The binder covered a patch of cyclic pyranopterin monophosphate synthase made up of one face of a helix, the loop leading into it and a neighbouring strand. The helix offered a mixture of hydrophobic side chains and lysines. The starting design was a 94-residue minibinder.

Target: MVNIGDKSSSPRRAIAQGRVLLHSADALALVQQAGRKKGDVLTVAKIAGVMGAKLTGQLIPLCHPIALDHVQVDLALNPSHQAVDIEAHTECTGKTGVEMEALTAVTLAGLTIIDMCKSVARNATLTDVRVTFKTGGKSGTYQESAE

Starting binder: MSSSSSSNILLDAKEVKAALKDILENRPGLSDEQKEIIEDTIQEVEDLEKDDGLVNYDKVMDKIIQKYPDYIMVDVDFVVFLVDVLLSYYDKNN

A model of the two together, with the target as the first chain:
């Protein structure tokens, strides 16, 4: 259990990333607009990510609710890997970091992509979910060396 | 340089505004908050409209999502309905 009594209140930021491997040209086409009939896949996934970040304290039993100052979820098609890349950025001012909120956003966005594509992509996989940047704690800035 | 987004979807701003105004005036059962979101969407389309009459879909939706994150938690179906309305006016020439 982390002792937060030693931490000062400060601006806290986190970025998390993940990837949905679609493993399906039909699913890639669905995400790009082909066959779209209800709800844009990437927009609905972005919405789900924002919802996930806000619900983190209810979903992760030992995480307390945090009033986030900012949540941004960005999704990008990667056609060469038949994938969707996901990035979530969370911010607050407080005594604890917001990396769990960023991770939850990526996860729920990824699950939403899988759900909307499941009829044409039975083996879609959410992978590489991790914190890639965080700052505002006593340990200073963490940044993953990724391109 | 050009904006980097997951899609570069351009909407016909005139048609989108007309459709949203029609919904605002003629669809029964809209709550006061739903009406406000439609009005704000019309305003964002107008504010973000380019000289050629086109507007970037992602920029409009990012503004609405950022402004109404608490409403999304209680009525996501309406927000998805709004997405469907906007994307009905995708400009096929871009």
């Amino acid at each position: 259990m982390v002792n937060i009594g030693d931490k000062s209140s400060s601006p806290r930021r986190a970025i998390a990333q993940g990837r949905v491997l679609l493993h399906s040209a039909d699913a890639l086409a669905l995400v790009q607009q082909a066959g779209r009939k209800k709800g844009d896949v990437l927009t609905v996934a972005k919405i789900a990510g924002v919802m996930g970040a806000k619900l983190t304290g209810q979903l992760i039993p030992l995480c307390h609710p945090i009033a986030l100052d900012h949540v941004q979820v960005d999704l990008a098609l990667n056609p060469s890997h038949q994938a969707v890349d996901i990035e979530a950025h969370t911010e607050c001012t407080g005594k604890t970091g917001v990396e769990m909120e960023a991770l939850t956003a990526v996860t729920l966005a990824g699950l939403t992509i899988i759900d909307m594509c499941k009829s044409v992509a039975r083996n879609a996989t959410l992978t590489d979910v991790r914190v890639t940047f965080k700052t505002g704690g006593k340990s200073g800035t963490y940044q993953e060396s990724a391109e | 340089m050009s904006s980097s987004s997951s899609s570069n979807i351009l909407l016909d701003a005139k048609e989108v505004k007309a459709a949203l105004k029609d919904i605002l005036e003629n669809r029964p059962g809209l709550s006061d908050e739903q009406k406000e979101i439609i009005e704000d969407t019309i305003q964002e389309v107008e504010d973000l409209e380019k000289d050629d009459g086109l507007v970037n879909y992602d920029k409009v939706m990012d503004k609405i999502i950022q402004k109404y994150p608490d409403y999304i938690m209680v009525d996501v179906d309406f927000v998805v309905f709004l997405v469907d309305v906007l994307l009905s006016y995708y400009d096929k020439n871009n």

All structures and binding outcomes described here were computed, and none was measured. The binder lay against the target mainly through its helix 3, with support from helix 4. In each round, mutations were made in the current lead, initially the starting design, and the variant was compared with it.

## Round 1: Q66->N

Q66, in binder helix 3, formed a hydrogen bond to Q72 on the target strand. With Q66->N, predicted affinity fell, and the variant could not be placed reliably on the target. Asparagine keeps the amide but is one methylene shorter, so it may have missed a contact that the starting design relied on.

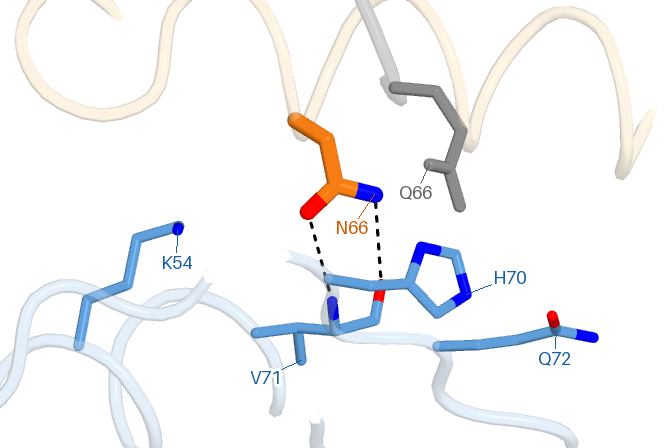
Q66->N near target K54, H70, V71 and Q72, with the old side chain in gray, the new one in orange and target residues in blue. These views use one predicted model apiece and draw its polar contacts as dashes; the text goes by what most predictions agree on, which may be fewer bonds.

## Round 2: S6->A, I72->T, L87->P

S6, in the binder's N-terminal tail, grazed target L42, L75 and A76. I72 in helix 3 packed against target M51, and L87 in helix 4 against target D40. Mutating all three lowered predicted affinity sharply and left no dependable binding mode. Threonine offers less nonpolar surface than isoleucine, and proline disrupts helices, so either could have contributed.

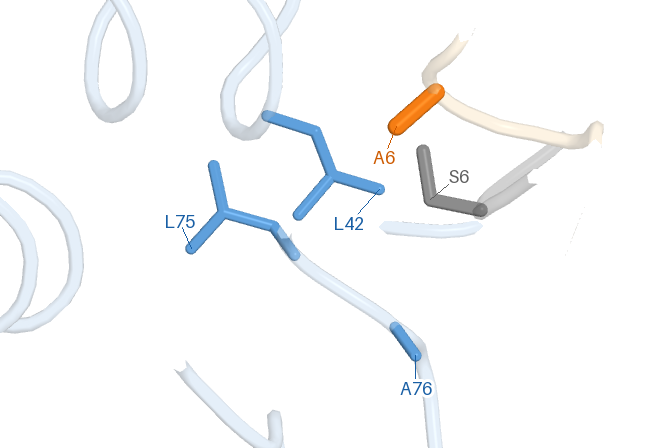
S6->A beside target L42, L75 and A76.

## Round 3: Q66->S

Q66->S replaced the glutamine that bonded to target Q72 with a small hydroxyl side chain. Predicted affinity fell steeply, and the arrangement of the complex became uncertain. As with asparagine, a short, neutral residue apparently could not stand in for glutamine in the starting design.

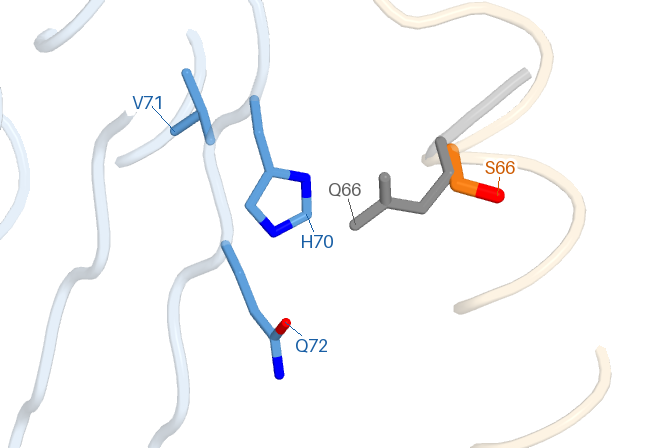
Q66->S with target H70, V71 and Q72.

## Round 4: S6->G, D12->N, E33->K

Of these binder residues, only S6 reached the target, brushing L42, L75 and A76. D12 in strand 1 and E33 in helix 2 had no persistent partner there. A large fall in predicted affinity followed, with no well-defined complex. The contacts did not explain it, although removing acidic groups and adding a lysine could have been unfavourable near a lysine-rich surface.

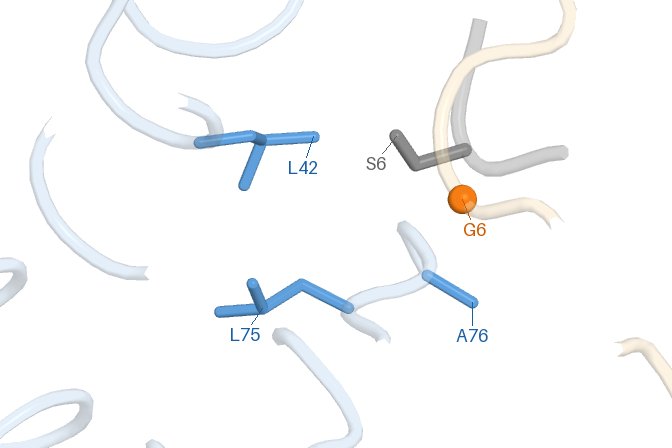
S6->G next to target L42, L75 and A76.

## Round 5: D62->T, V76->A, V80->P

D62 in binder helix 3 formed a salt bridge with target K46. In helix 4, V76 lightly touched target I47 and M51, and V80 lightly touched target G39 and V44. The triple mutant was far lower in predicted affinity and lacked a trustworthy placement. Losing the charge pair and putting proline inside a helix were both plausible causes.

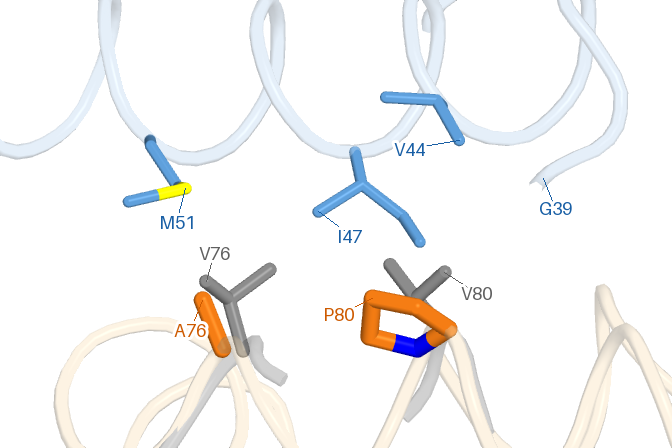
V80->P and V76->A, laid onto the earlier design's pose, with target G39, V44, I47 and M51.

## Round 6: D62->V, Q66->M, L87->R

These mutations replaced the binder residues that paired with target K46 (D62), bonded to target Q72 (Q66) and rested against target D40 (L87). Predicted affinity fell, and no binding mode stood out. Valine and methionine could not reproduce the polar contacts, and any attraction between arginine and target D40 apparently did not compensate. The individual effects were not separable.

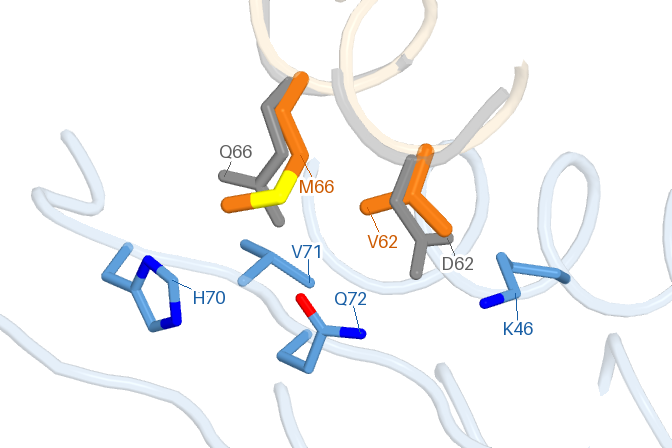
Q66->M and D62->V, laid onto the earlier design's pose, with target K46, H70, V71 and Q72.

## Round 7: P69->A

P69 in binder helix 3 lay against target K54. P69->A brought a fall in predicted affinity. Alanine still touched that lysine, but the binder shifted on the target. Alanine normally suits a helix better than proline, so the result suggested that the side chain's fit mattered more here than helical preference.

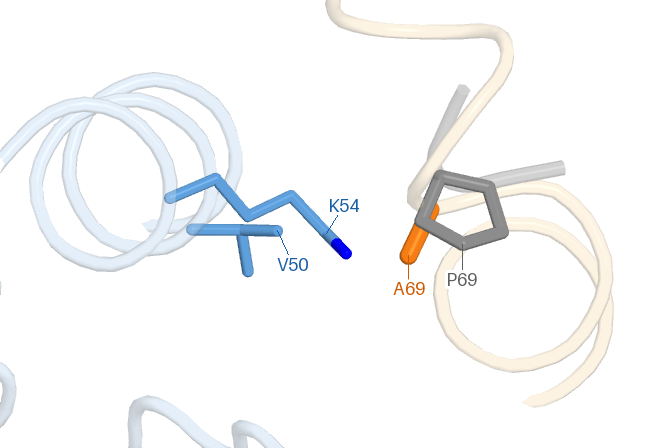
P69->A facing target V50 and K54.

## Round 8: S6->G, I65->V, Y90->R

Binder I65 packed against K46 and I47 on the target helix. S6 skimmed target L42, L75 and A76, while Y90, in the C-terminal loop, had no lasting contact. Together the mutations cut predicted affinity heavily, and the complex could not be modelled with confidence. Valine may have underfilled the space left by isoleucine, but it was not tested alone.

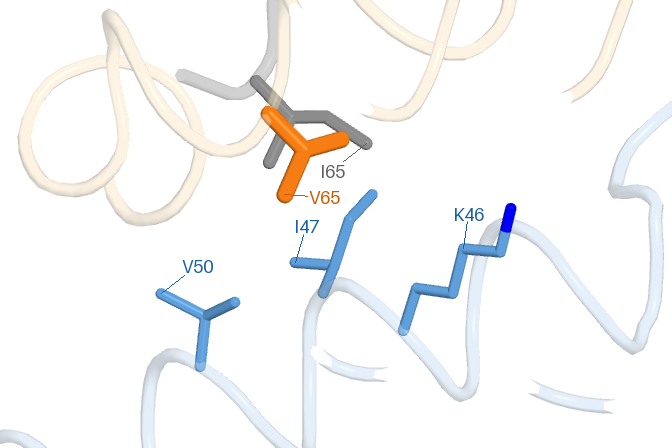
I65->V with target K46, I47 and V50.

## Round 9: P69->Q

P69->Q put a longer, polar side chain in place of the proline resting on target K54. Predicted affinity rose, and the variant became the current lead. Q69 packed against target V50 and K54 and formed a hydrogen bond to the backbone of target V71. Binder V76 also settled against target M51. Unlike alanine, glutamine could span the target's helix and strand, which probably accounted for the gain.

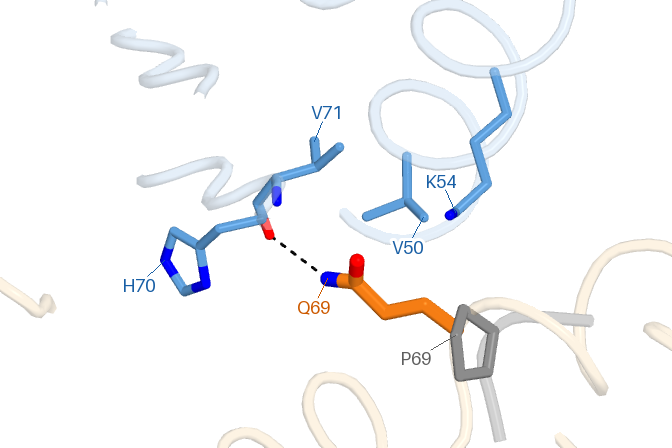
P69->Q among target V50, K54, H70 and V71.

## Round 10: Q66->D, Y90->I, N94->Q

In the current lead, binder Q66 formed hydrogen bonds to target H70 and Q72. Y90 grazed target G35, and the terminal N94 had no regular partner. The combination raised predicted affinity, and all three mutations were carried forward.

D66 kept the bond to target H70 but not the one to Q72, I90 packed against target G35, and Q94 stayed free of the target. A short side chain was therefore acceptable at position 66, perhaps because a carboxylate suits histidine or because binder Q69 now held the strand. No single mutation could be credited.

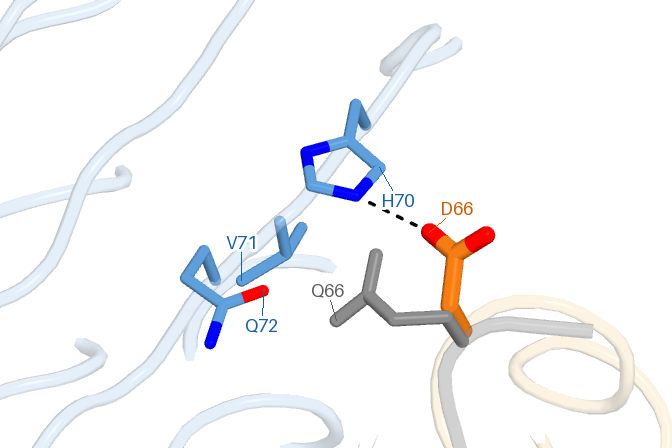
Q66->D with target H70, V71 and Q72.

## Round 11: S4->Y, K50->D, D91->F

S4 in the binder's tail made glancing contact with target D74, while binder loop residues K50 and D91 had no stable contact. Predicted affinity dropped a long way on mutating the three. The binder moved, Y4 only brushed target A76, and the other two positions remained unengaged. These contacts gave no clear explanation for so large a loss.

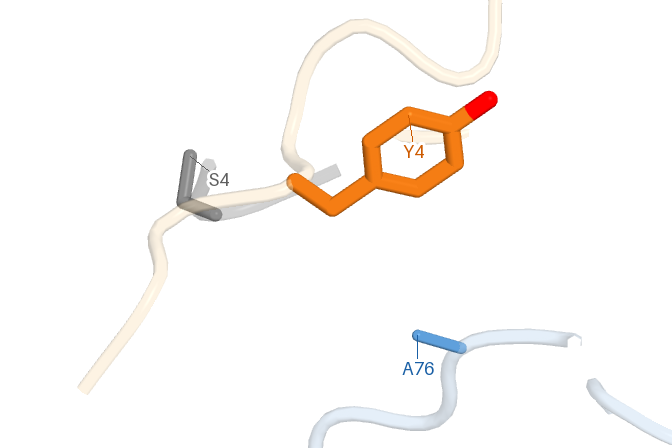
S4->Y near target A76.

## Round 12: S4->I, S5->K, D58->Y

Binder S4 only grazed target D74, and neither S5 nor D58, in helix 3, held a steady contact. With these mutations predicted affinity rose, and the variant took over as the current lead.

The binder repositioned, with I4 packing against target L42, T43 and K46. K5 lay against target A76 and made backbone-to-backbone hydrogen bonds with target L75 and L77. Y58 both packed against target D40 and bonded to it. Binder M1 and S2 also engaged target Q72, and S2 bonded to target K46. In exchange, binder V83 left target T43, and binder D84 lost its bond to the backbone of target G39. Pairing of the tail with the target strand and the new tyrosine contact may both have helped, but their shares were unresolved.

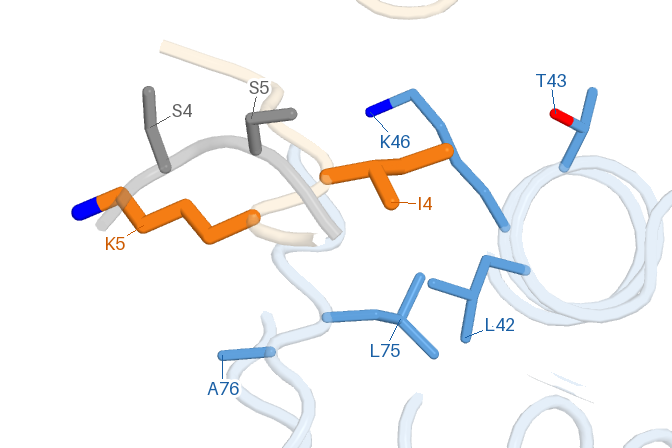
S4->I and S5->K with target L42, T43, K46, L75 and A76, the old binder laid onto the new pose.

## Round 13: D62->W

D62->W exchanged the binder aspartate paired with target K46 for a large aromatic residue. The fall in predicted affinity was severe, and no convincing complex emerged. Tryptophan could not form the salt bridge and was probably too bulky for the space beside the lysine.

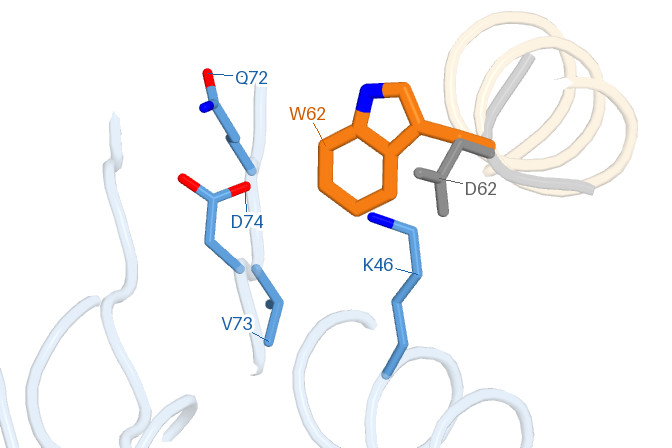
D62->W, laid onto the earlier design's pose, with target K46, Q72, V73 and D74.

## Round 14: S6->G

Binder S6 now lightly touched target L42 and L77. S6->G, made alone, increased predicted affinity and was kept in the current lead.

G6 itself only skimmed target L77, but the tail rearranged. Binder S3 bonded to target K46 and packed against D74, and binder I4 gained contact with target L75. Binder M1 and S2 released their contacts. Glycine's flexibility probably let the tail sit better along the strand. The same mutation had accompanied losses in rounds 4 and 8, but with other mutations and before the tail had paired with the strand.

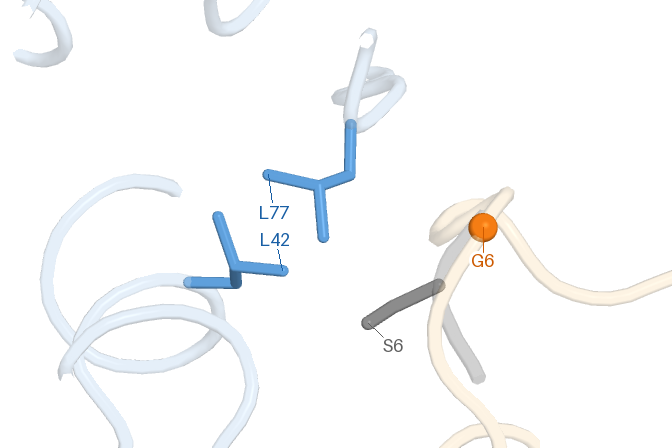
S6->G beside target L42 and L77.

## Round 15: I9->W, Y58->N, D62->Y

Binder I9 rested on target A34, Y58 packed against and bonded to target D40, and D62 paired with target K46. Replacing all three sent predicted affinity far down and left the binding mode undetermined. The missing salt bridge was a likely contributor, given round 13, though the loss of the Y58 ring and the added bulk at position 9 could also have mattered.

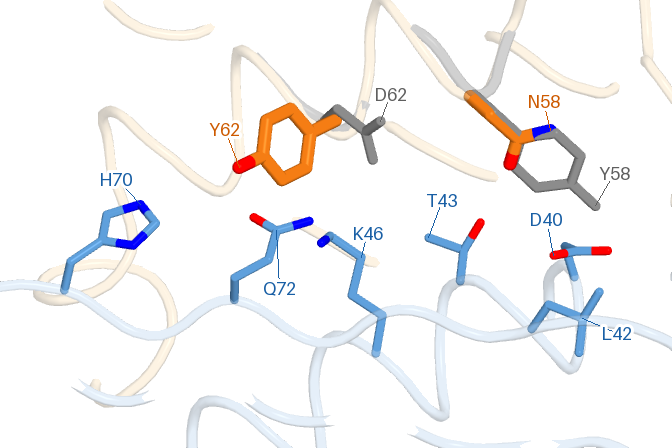
D62->Y and Y58->N, laid onto the earlier design's pose, with target D40, L42, T43, K46, H70 and Q72.

## Round 16: I65->E

I65->E introduced a negative charge where the binder packed against target K46 and I47. Predicted affinity fell greatly, and the variant found no reliable position. Despite the nearby lysine, this site appeared to need nonpolar packing, and burying a carboxylate against isoleucine would be costly.

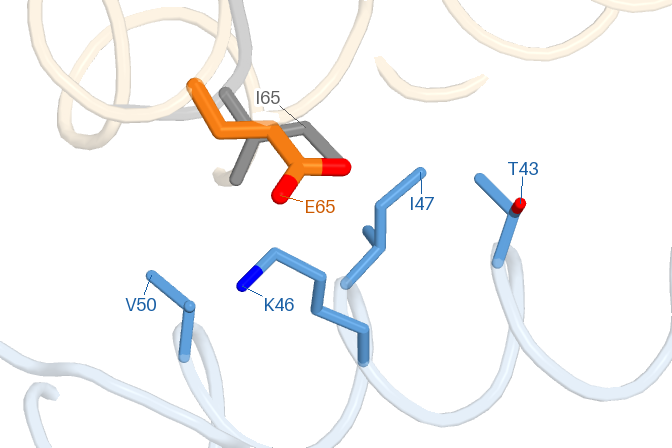
I65->E, laid onto the earlier design's pose, with target T43, K46, I47 and V50.

## Round 17: D62->E

D62->E lengthened the binder's salt-bridge partner for target K46 by one methylene while keeping its charge. The result was a large fall in predicted affinity, with the complex poorly defined. Charge alone was therefore insufficient, and the site probably depended on aspartate's short reach as well.

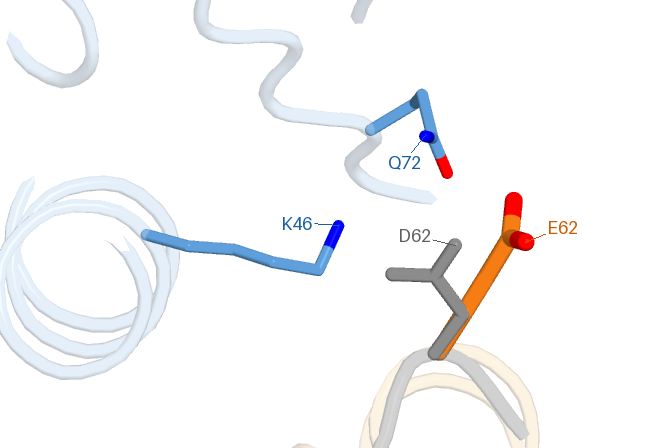
D62->E, laid onto the earlier design's pose, with target K46 and Q72.

## Round 18: M73->V

M73 in binder helix 3 packed against target M51, K54 and L55. M73->V left predicted affinity essentially unchanged, and the current lead was retained. V73 kept target K54 and L55 but no longer reached M51, while binder Q69 regained contact with target K54. Binder I72 and V76 also covered target M51, which may have made the smaller side chain tolerable.

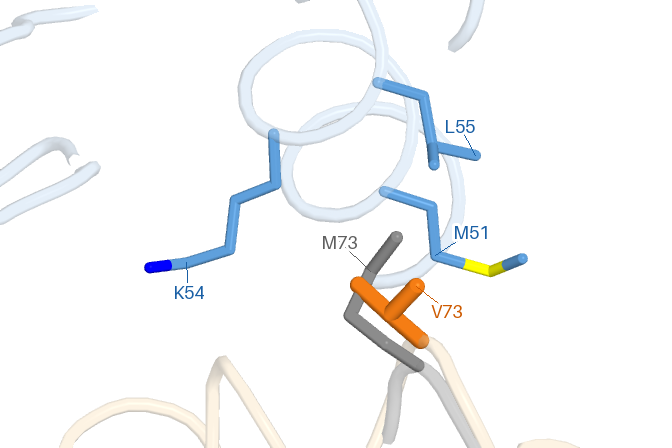
M73->V with target M51, K54 and L55.

## Final design and the target's preferences

The best design was the lead from round 14, which carried S4->I, S5->K, S6->G, D58->Y, Q66->D, P69->Q, Y90->I and N94->Q. Its predicted affinity was far above that of the start, and its interface was modelled with confidence.

Final binder: MSSIKGSNILLDAKEVKAALKDILENRPGLSDEQKEIIEDTIQEVEDLEKDDGLVNYYKVMDKIIDKYQDYIMVDVDFVVFLVDVLLSYIDKNQ

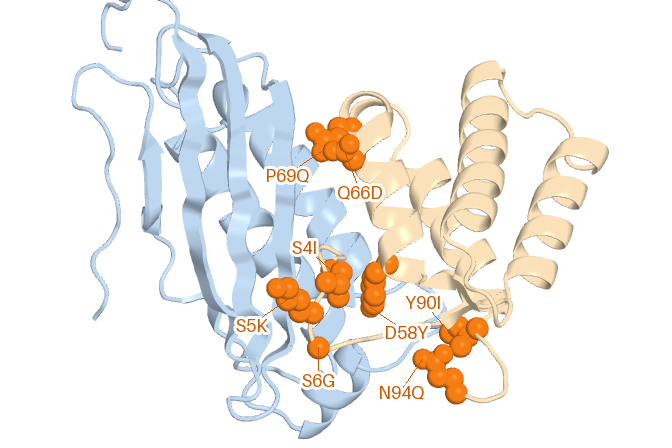
The whole final complex, with the target in pale blue, the binder in pale orange and side chains that differ from the start as orange spheres.

The predictions favoured an interface centred on binder helix 3, with aspartate specifically at position 62 to meet target K46 and isoleucine at 65 against target K46 and I47. Glutamine at 69 linked target V50 to the backbone of target V71. Position 66 suited a hydrogen-bonding residue, aspartate facing target H70 in the final context. Nonpolar residues at binder positions 72, 73 and 76 covered target M51 and L55, with some latitude in size at 73.

At the edges of the final model, binder D70 paired with target K54, Y57 bonded to target T43, and Y58 and L87 flanked target D40. Binder D84 again bonded to the backbone of target G39. Several of these were never varied, and the others only in combination. The predictions also favoured a tail paired with the target backbone at L75 and L77, with nonpolar I4 against target L42 and a flexible glycine at binder position 6.

They disfavoured every replacement tried for binder D62, including glutamate, as well as a negative charge at 65, alanine at 69 and, in the starting design, short neutral residues at 66. Prolines in helix 4 also appeared best avoided, although they were tested only alongside other mutations.